# Designing a minibinder for an FAA hydrolase family protein

The target is an FAA hydrolase family protein from Sphingomonadaceae.

Target sequence: MSELCFELPPSPTLTIEESDKCFPVNRIYCVGKNYAAHAREMGRDEREPPFFFMKPANAAVDAAHPIELEYPPQTSNFHYELELVAVLGAPLRNATQEEAIEAIFGYAVGLDMTRRDLQLEAREKGRPWELGKSFSRSAPIGAIRQAKEWPDSQIVLTVNGEARQESRTSMMLWGVAESLAFLSQFDTLEPGDVLMTGTPAGVGPVTPGDKMVGTISQLRPIEVLITEPNQDR

Starting binder: MSSSSSSSSSSERRRRRRRKEYKLKALMGHHKDLVKELNYLLKKADEDGDGDVDDDDFEEVIEQFANLIKRLAKFFQ

Computed backbone of the complex, before any changes:
Amino acid sequence: MSELCFELPPSPTLTIEESDKCFPVNRIYCVGKNYAAHAREMGRDEREPPFFFMKPANAAVDAAHPIELEYPPQTSNFHYELELVAVLGAPLRNATQEEAIEAIFGYAVGLDMTRRDLQLEAREKGRPWELGKSFSRSAPIGAIRQAKEWPDSQIVLTVNGEARQESRTSMMLWGVAESLAFLSQFDTLEPGDVLMTGTPAGVGPVTPGDKMVGTISQLRPIEVLITEPNQDR
Amino acid sequence: MSSSSSSSSSSERRRRRRRKEYKLKALMGHHKDLVKELNYLLKKADEDGDGDVDDDDFEEVIEQFANLIKRLAKFFQ
């Protein structure tokens, strides 16, 4: 057995409600453009389908309890995106939606934190979005509730008590099982994989001193205080 | 009359000033990005002419401009 030349940082883990065990994070998949503004009956051929991107595992931050999140470097437009999160407890490959449901370990509230200016610059130039989307601590995720399915739920983000996002999860264009079944055609999804299912309208900036509270019906709320950047790091 | 404050009071004023500077910078950065998004949507509609851009995208940008205006008004109170 080969020895490592150094130890990695600890793998990220998430809190599981009513359990002493932690959920180990593997890959994080994210769905873009997955919410309809008006109605679920968006069968219009003018609307682009949802698309997928990834954050690395070390973007995850356990947010089961209120956390502080430093304003990240190299941005003047740091956005929240409140999302229903699904997490896998079993492998999936070329799966039906029914098989995808059975592989789900649970659900949580999450934030797809975004350096919007970097993401828009990359999009304009036809380049990958990693610097805008896939940076350290860009995926705060709350406590996981074990369940195979999650019912249609109100999804609400406030900043300093003012509502900024408000919708229902039934407004998603692709449901959780549909997204997982689709993704399983491209790779074997594994236990520990995370799906951030998209965000509703109302995305916008936060700055140091802002406090976000995200709620999805009966899931444990997420609470994040943005702090000043630590210039010594 | 204003007198020199203690070091802790001075630290609090510096932090509050930095947070105001961050907030203004972010509002201006967001304005710039909303203009870019609007131009991007208009360019897509013009190039295709067949509706790659939908009403939801325009409505989202307009709503974000409205919210930006509210935040700017509040900032200058």
């Amino acid at each position: 057995m080969s020895e490592l030349c150094f130890e990695l940082p600890p793998s990220p883990t998430l809190t599981i409600e009513e359990s002493d065990k932690c959920f180990p994070v593997n890959r994080i998949y994210c769905v873009g453009k997955n919410y309809a503004a008006h109605a679920r009956e968006m069968g219009r051929d003018e609307r682009e389908p949802p698309f997928f991107f990834m954050k690395p595992a070390n973007a995850a931050v356990d947010a089961a309890h209120p956390i502080e999140l430093e304003y990240p470097p190299q941005t003047s437009n740091f956005h929240y995106e409140l999302e229903l999160v699904a997490v896998l407890g079993a492998p999936l490959r070329n799966a039906t939606q029914e098989e995808a449901i059975e592989a789900i370990f649970g659900y949580a509230v999450g934030l797809d934190m975004t350096r919007r200016d970097l993401q828009l610059e990359a999009r304009e130039k036809g380049r990958p979005w990693e610097l805008g989307k896939s940076f350290s601590r860009s995926a705060p995720i709350g406590a996981i509730r074990q369940a195979k399915e999650w019912p249609d739920s109100q999804i609400v983000l406030t900043v300093n008590g003012e509502a900024r996002q408000e919708s229902r999860t039934s407004m998603m264009l692709w449901g959780v099982a549909e997204s997982l079944a689709f993704l399983s055609q491209f790779d074997t999804l594994e236990p520990g994989d995370v799906l951030m299912t998209g965000t509703p309208a109302g995305v916008g900036p936060v700055t140091p001193g802002d406090k976000m509270v995200g709620t999805i019906s009966q899931l444990r709320p997420i609470e994040v205080l943005i702090t000043e950047p630590n210039q010594d790091r | 009359m204003s007198s020199s404050s203690s070091s802790s009071s001075s630290s609090e004023r510096r932090r509050r000033r930095r947070r105001k500077e961050y907030k203004l910078k972010a509002l201006m950065g967001h304005h710039k990005d909303l203009v870019k998004e609007l131009n991007y949507l208009l360019k897509k509609a013009d190039e295709d002419g067949d509706g790659d851009v939908d009403d939801d995208d325009f409505e989202e940008v307009i709503e974000q401009f409205a919210n930006l205006i509210k935040r700017l008004a509040k900032f200058f109170q």

Every structure here, and every gain, loss or lack of change in binding, is a computed estimate rather than a measurement.

## 1. What do K25I and E59Q do to the starting binder?

They are predicted to weaken binding greatly. Binder Lys25 originally rests against target Ser76, while binder Glu59 grazes target His38. Both lose their charge, but the variant has no reliable pose to show which matters.

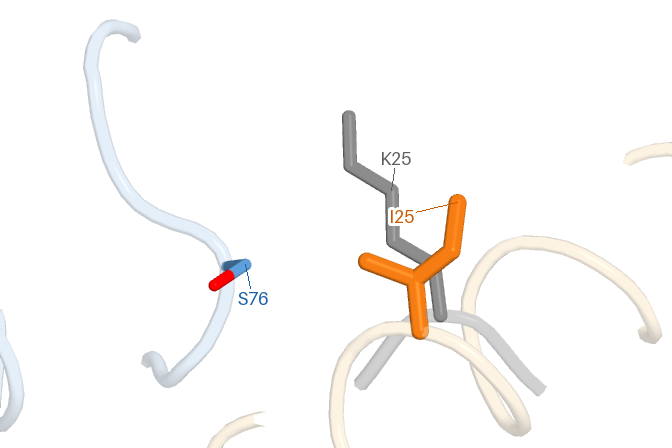
K25I beside target Ser76, with the old side chain gray, the new one orange and target residues blue. Throughout, dashed lines are the polar contacts of just the one model drawn; the text goes by what most predictions agree on, which may be fewer bonds.

## 2. How do Y22H and H30L fare?

The predicted effect is strongly negative, and the pose becomes uncertain. Binder Tyr22 packs against target Tyr71, Pro208 and Pro229, and binder His30 hydrogen-bonds to target Asn77 and His79. A smaller ring at 22 or a nonpolar side chain at 30 could each be costly.

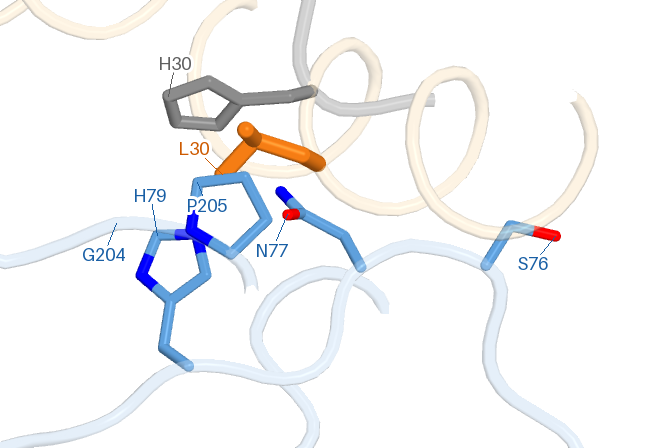
H30L laid onto the earlier pose, near target Asn77, His79 and Pro205.

## 3. What about G51Y with E60A?

The pair is predicted to be tolerated, without displacing the starting design. Binder position 51 makes no steady contact either way. Ala60 gives up Glu60's packing on target Ala201 and its hydrogen bond to the target's Gly202 backbone, so these appear dispensable.

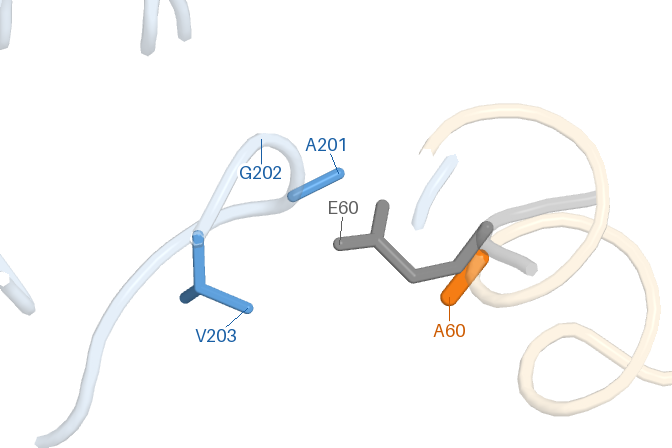
E60A near target Ala201, Gly202 and Val203.

## 4. Where do Y22K and K74R lead?

This variant is predicted to impair binding severely and cannot be placed confidently. Binder Lys74 has no steady partner at this stage, making Tyr22 the likelier cause: flexible, charged lysine is a poor substitute for a ring lying against the target's prolines.

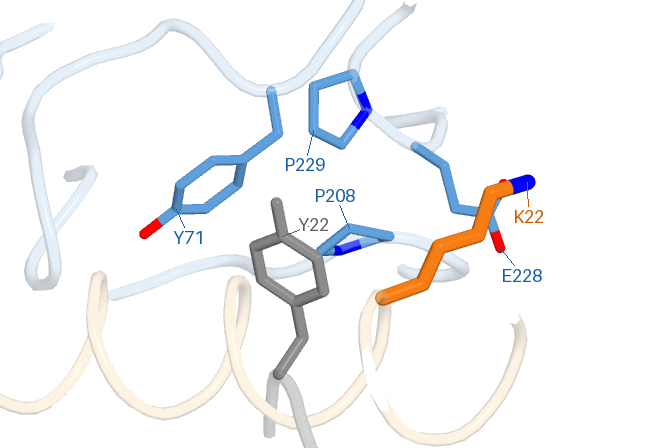
Y22K laid onto the earlier pose, near target Tyr71, Pro208 and Pro229.

## 5. What happens with R18E and D54L?

They are predicted to be very damaging, leaving no dependable pose. R18E puts a negative charge near target Glu228, and D54L removes the acid that pairs with target Arg47. Either could upset the charge match.

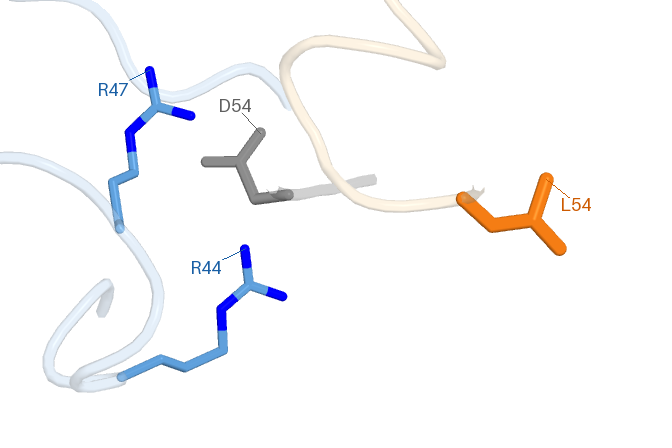
D54L laid onto the earlier pose, near target Arg44 and Arg47.

## 6. What is the effect of D33E and K36R?

Binding is predicted to weaken sharply, with no clear pose. Binder Asp33 hydrogen-bonds to target Asn77 and sits against Asp117 and Leu120, whereas binder Lys36 only brushes target Glu124. Both charges are preserved, so fit may be the problem, perhaps a longer acid crowding target Asp117.

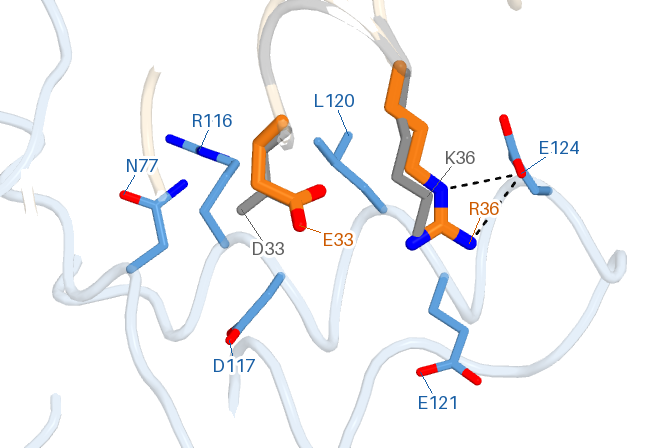
D33E and K36R near target Asn77, Asp117, Leu120 and Glu124.

## 7. How does the binder respond to S7Y and G29A?

The predicted effect is positive, and this variant becomes the running best. Binder position 7 has no steady contact before or after. Ala29 packs against target Ser76, which Gly29 hardly reaches. Its methyl group may fill a gap and steady the helix, though neither change is tested alone.

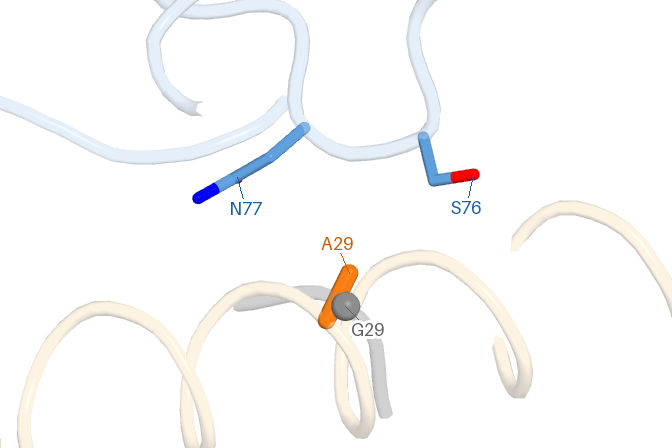
G29A beside target Ser76 and Asn77.

## 8. What do Y40W and R71Q bring?

Together they are predicted to strengthen binding, and both are carried forward. Binder Trp40 lies against target Arg123 as Tyr40 does, with a broader ring. Binder Arg71 hydrogen-bonds to target Tyr80 but crowds the like-charged Arg164. Neutral Gln71 hydrogen-bonds to Arg164 instead, plausibly relieving repulsion.

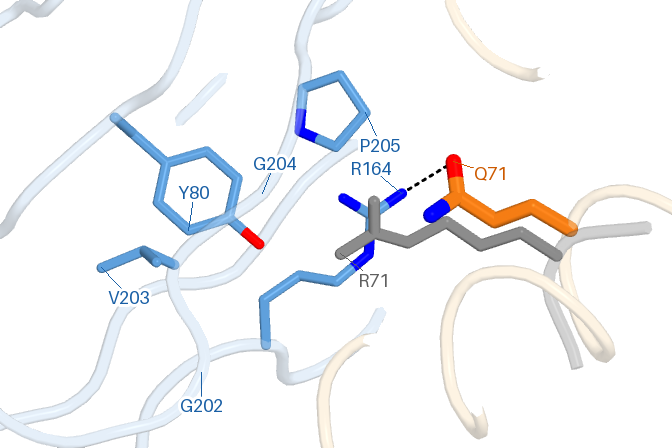
R71Q near target Tyr80 and Arg164.

## 9. Do D52A and E59I shift the balance?

The predicted effect is neutral, so the running best stays. Binder Ala52 loses Asp52's backbone hydrogen bond with target Lys33, but also its repulsion from target Glu48. Binder Ile59 packs on target His38 in place of Glu59's hydrogen bond. These trades may cancel.

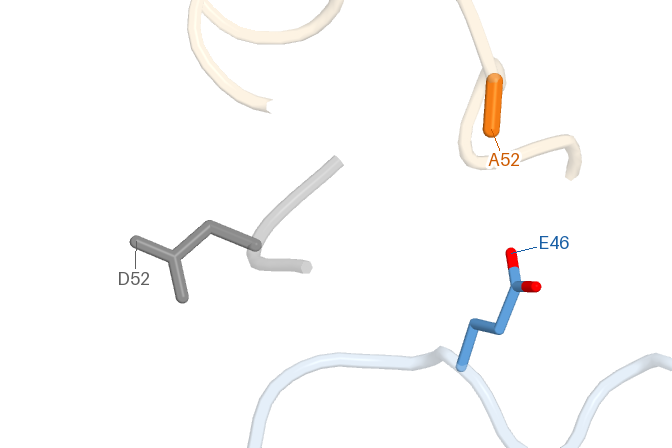
D52A near target Glu46, with the old binder laid onto the new pose.

## 10. What follows from R15F and H30S?

A large negative effect is predicted. Binder position 15 only skims target Glu228 in either form. Binder Ser30 keeps the hydrogen bond to target Asn77 but loses the one to His79, along with the packing on Asn77 and Pro205. Serine seems too small for this site, although salt bridges also rearrange elsewhere.

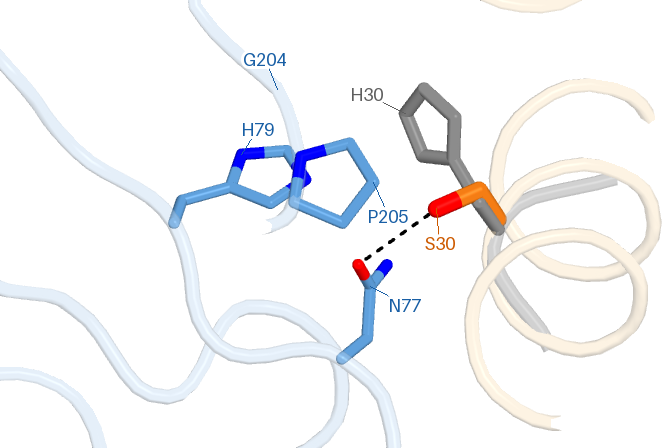
H30S near target Asn77, His79 and Pro205.

## 11. How do A26P and D33N play out?

They are predicted to impair binding heavily, and no trustworthy pose emerges. Proline at binder position 26, close to target Ser76 and Thr207, may disrupt the first helix. D33N removes the charge from a hydrogen-bond partner of target Asn77. Their effects cannot be separated.

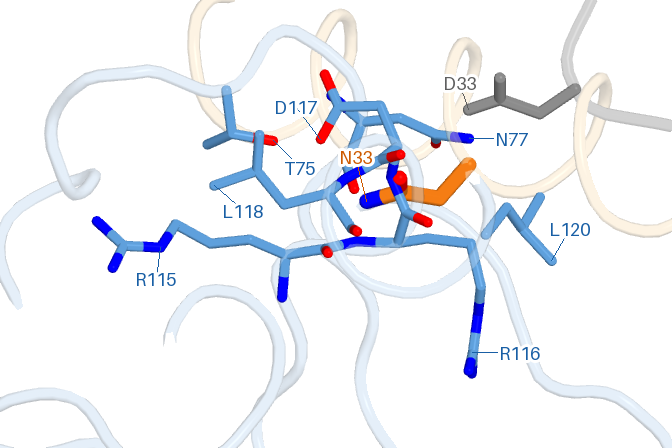
D33N laid onto the earlier pose, near target Asn77, Asp117 and Leu120.

## 12. What comes of K25Y and D52E?

This pair is predicted to weaken binding. Binder Tyr25 loses Lys25's faint contact with target Ser76. Binder Glu52 drops the backbone hydrogen bond with target Lys33 and scarcely meets Glu48. Binder Asp54 and Asp56 also lose salt bridges to target Arg40, which may contribute.

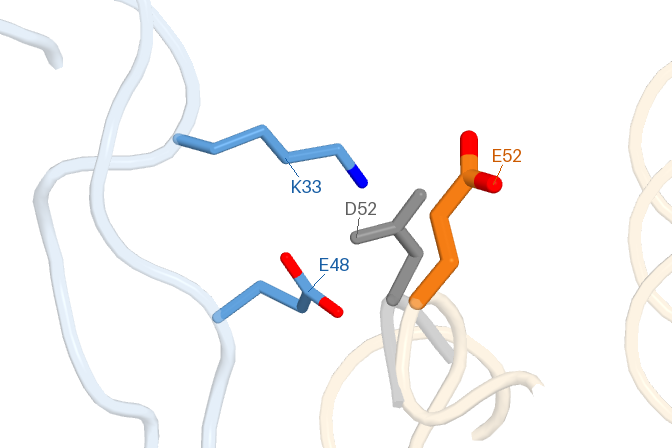
D52E near target Lys33 and Glu48.

## 13. What if K23S joins D56Q?

The combination is predicted to be highly damaging, with an unresolved pose. Binder Lys23 only grazes target Thr207, but binder Asp56 hydrogen-bonds to the target's Ala37 backbone and pairs with Arg40 and Arg47. Glutamine cannot form those salt bridges, making it the stronger suspect.

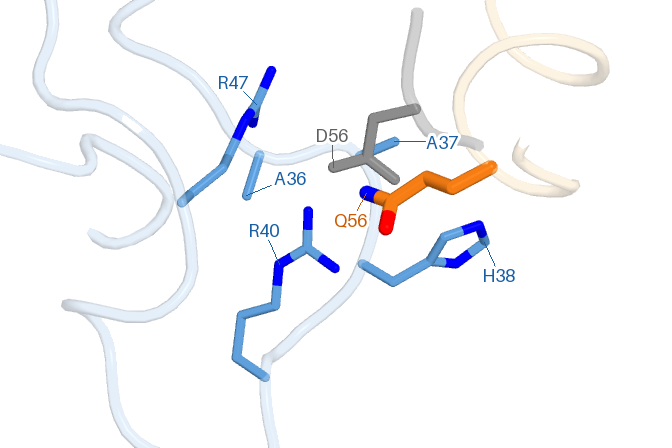
D56Q laid onto the earlier pose, near target Ala37, Arg40 and Arg47.

## 14. Where do R19L and A26G take the design?

They are predicted to improve binding, giving a new running best. Binder Leu19 keeps Arg19's packing on target Pro208, Gly209 and Glu228, while binder Arg18 takes over the salt bridge to Glu228. Packing and charge pairing may work better on separate residues. Binder Gly26 remains in light contact with the target, and its share is unclear.

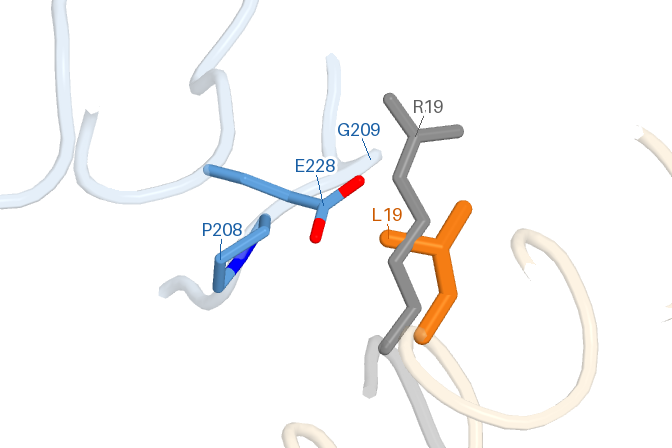
R19L against target Pro208, Gly209 and Glu228.

## 15. What do E59R and Q71A do?

The predicted effect is steeply negative, with no convincing pose. Binder Glu59 hydrogen-bonds to target His38, and arginine would bring positive charge near an already basic loop. Binder Ala71 cannot reproduce Gln71's hydrogen bond to target Arg164. Either could be responsible.

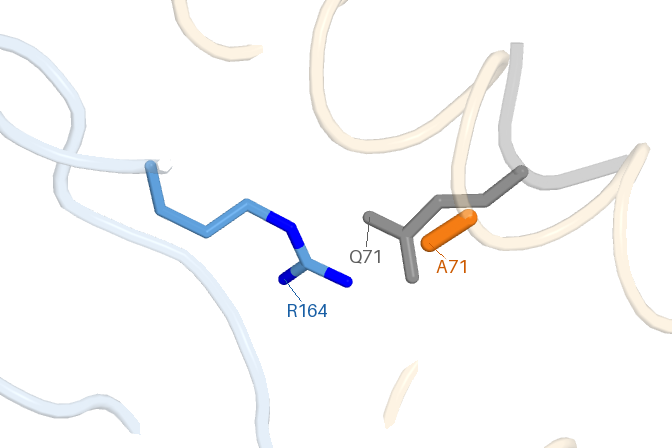
Q71A laid onto the earlier pose, beside target Arg164.

## 16. How do S2V and D56E compare with the running best?

They are predicted to be tolerated and are not carried forward. Binder position 2 makes no steady contact either way. Binder Glu56 retains the salt bridge to target Arg47 and the packing on Ala37, adding contact with Ala36 and His38 and a hydrogen bond to Ala37's backbone. Charge appears to matter more here than length.

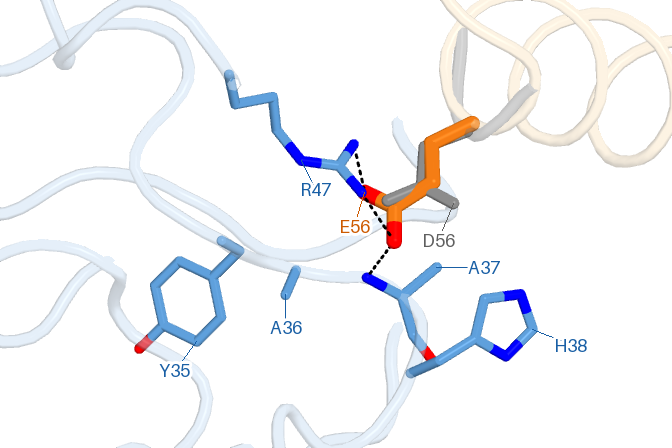
D56E near target Ala36, Ala37, His38 and Arg47.

## 17. What about H30N with D56E?

Binding is predicted to weaken drastically, and the pose is uncertain. Since D56E is tolerated in the previous variant, H30N is the probable cause. Asparagine can hydrogen-bond, but may not span target Asn77 and His79 while packing on Pro205 as histidine does.

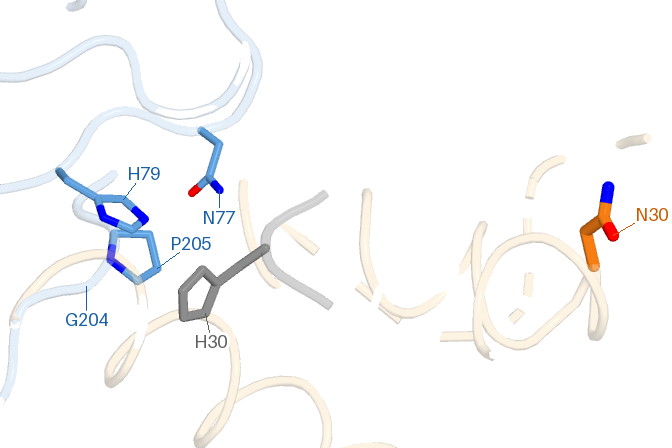
H30N laid onto the earlier pose, near target Asn77, His79 and Pro205.

## What this target wants from a binder

The best design is variant 14, carrying S7Y, R19L, A26G, G29A, Y40W and R71Q. It has a confidently modelled interface and is predicted to bind far better than the start.

Final binder: MSSSSSYSSSSERRRRRRLKEYKLKGLMAHHKDLVKELNWLLKKADEDGDGDVDDDDFEEVIEQFANLIKQLAKFFQ

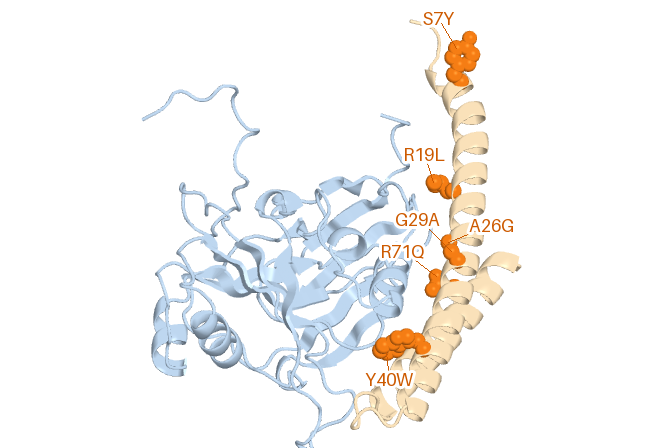
The final complex, with the target pale blue, the binder pale orange and changed side chains as orange spheres.

Because changes come in pairs, individual preferences remain inferences. On the binder's first helix, the predictions most consistently favor His30, bridging target Asn77 and His79, and a short acid at 33 beside Asn77. They also favor an aromatic Tyr22 and nonpolar Leu19 around target Pro208, a small Ala29 against Ser76, and a broad ring at 40 against Arg123.

Charge pairs complete the modelled interface: binder Arg18, Lys23, Glu37, Asp57 and Lys74 meet target Glu228, Asp210, Arg123, Lys33 and Glu162, respectively. On the second helix, the predictions favor an acid at 56 for target Arg47 and a neutral hydrogen-bonding residue at 71 for target Arg164.

They argue against replacing binder Tyr22, His30 or Asp33, neutralizing position 56, or putting proline at 26. Binder positions 2, 51 and 60 appear more forgiving.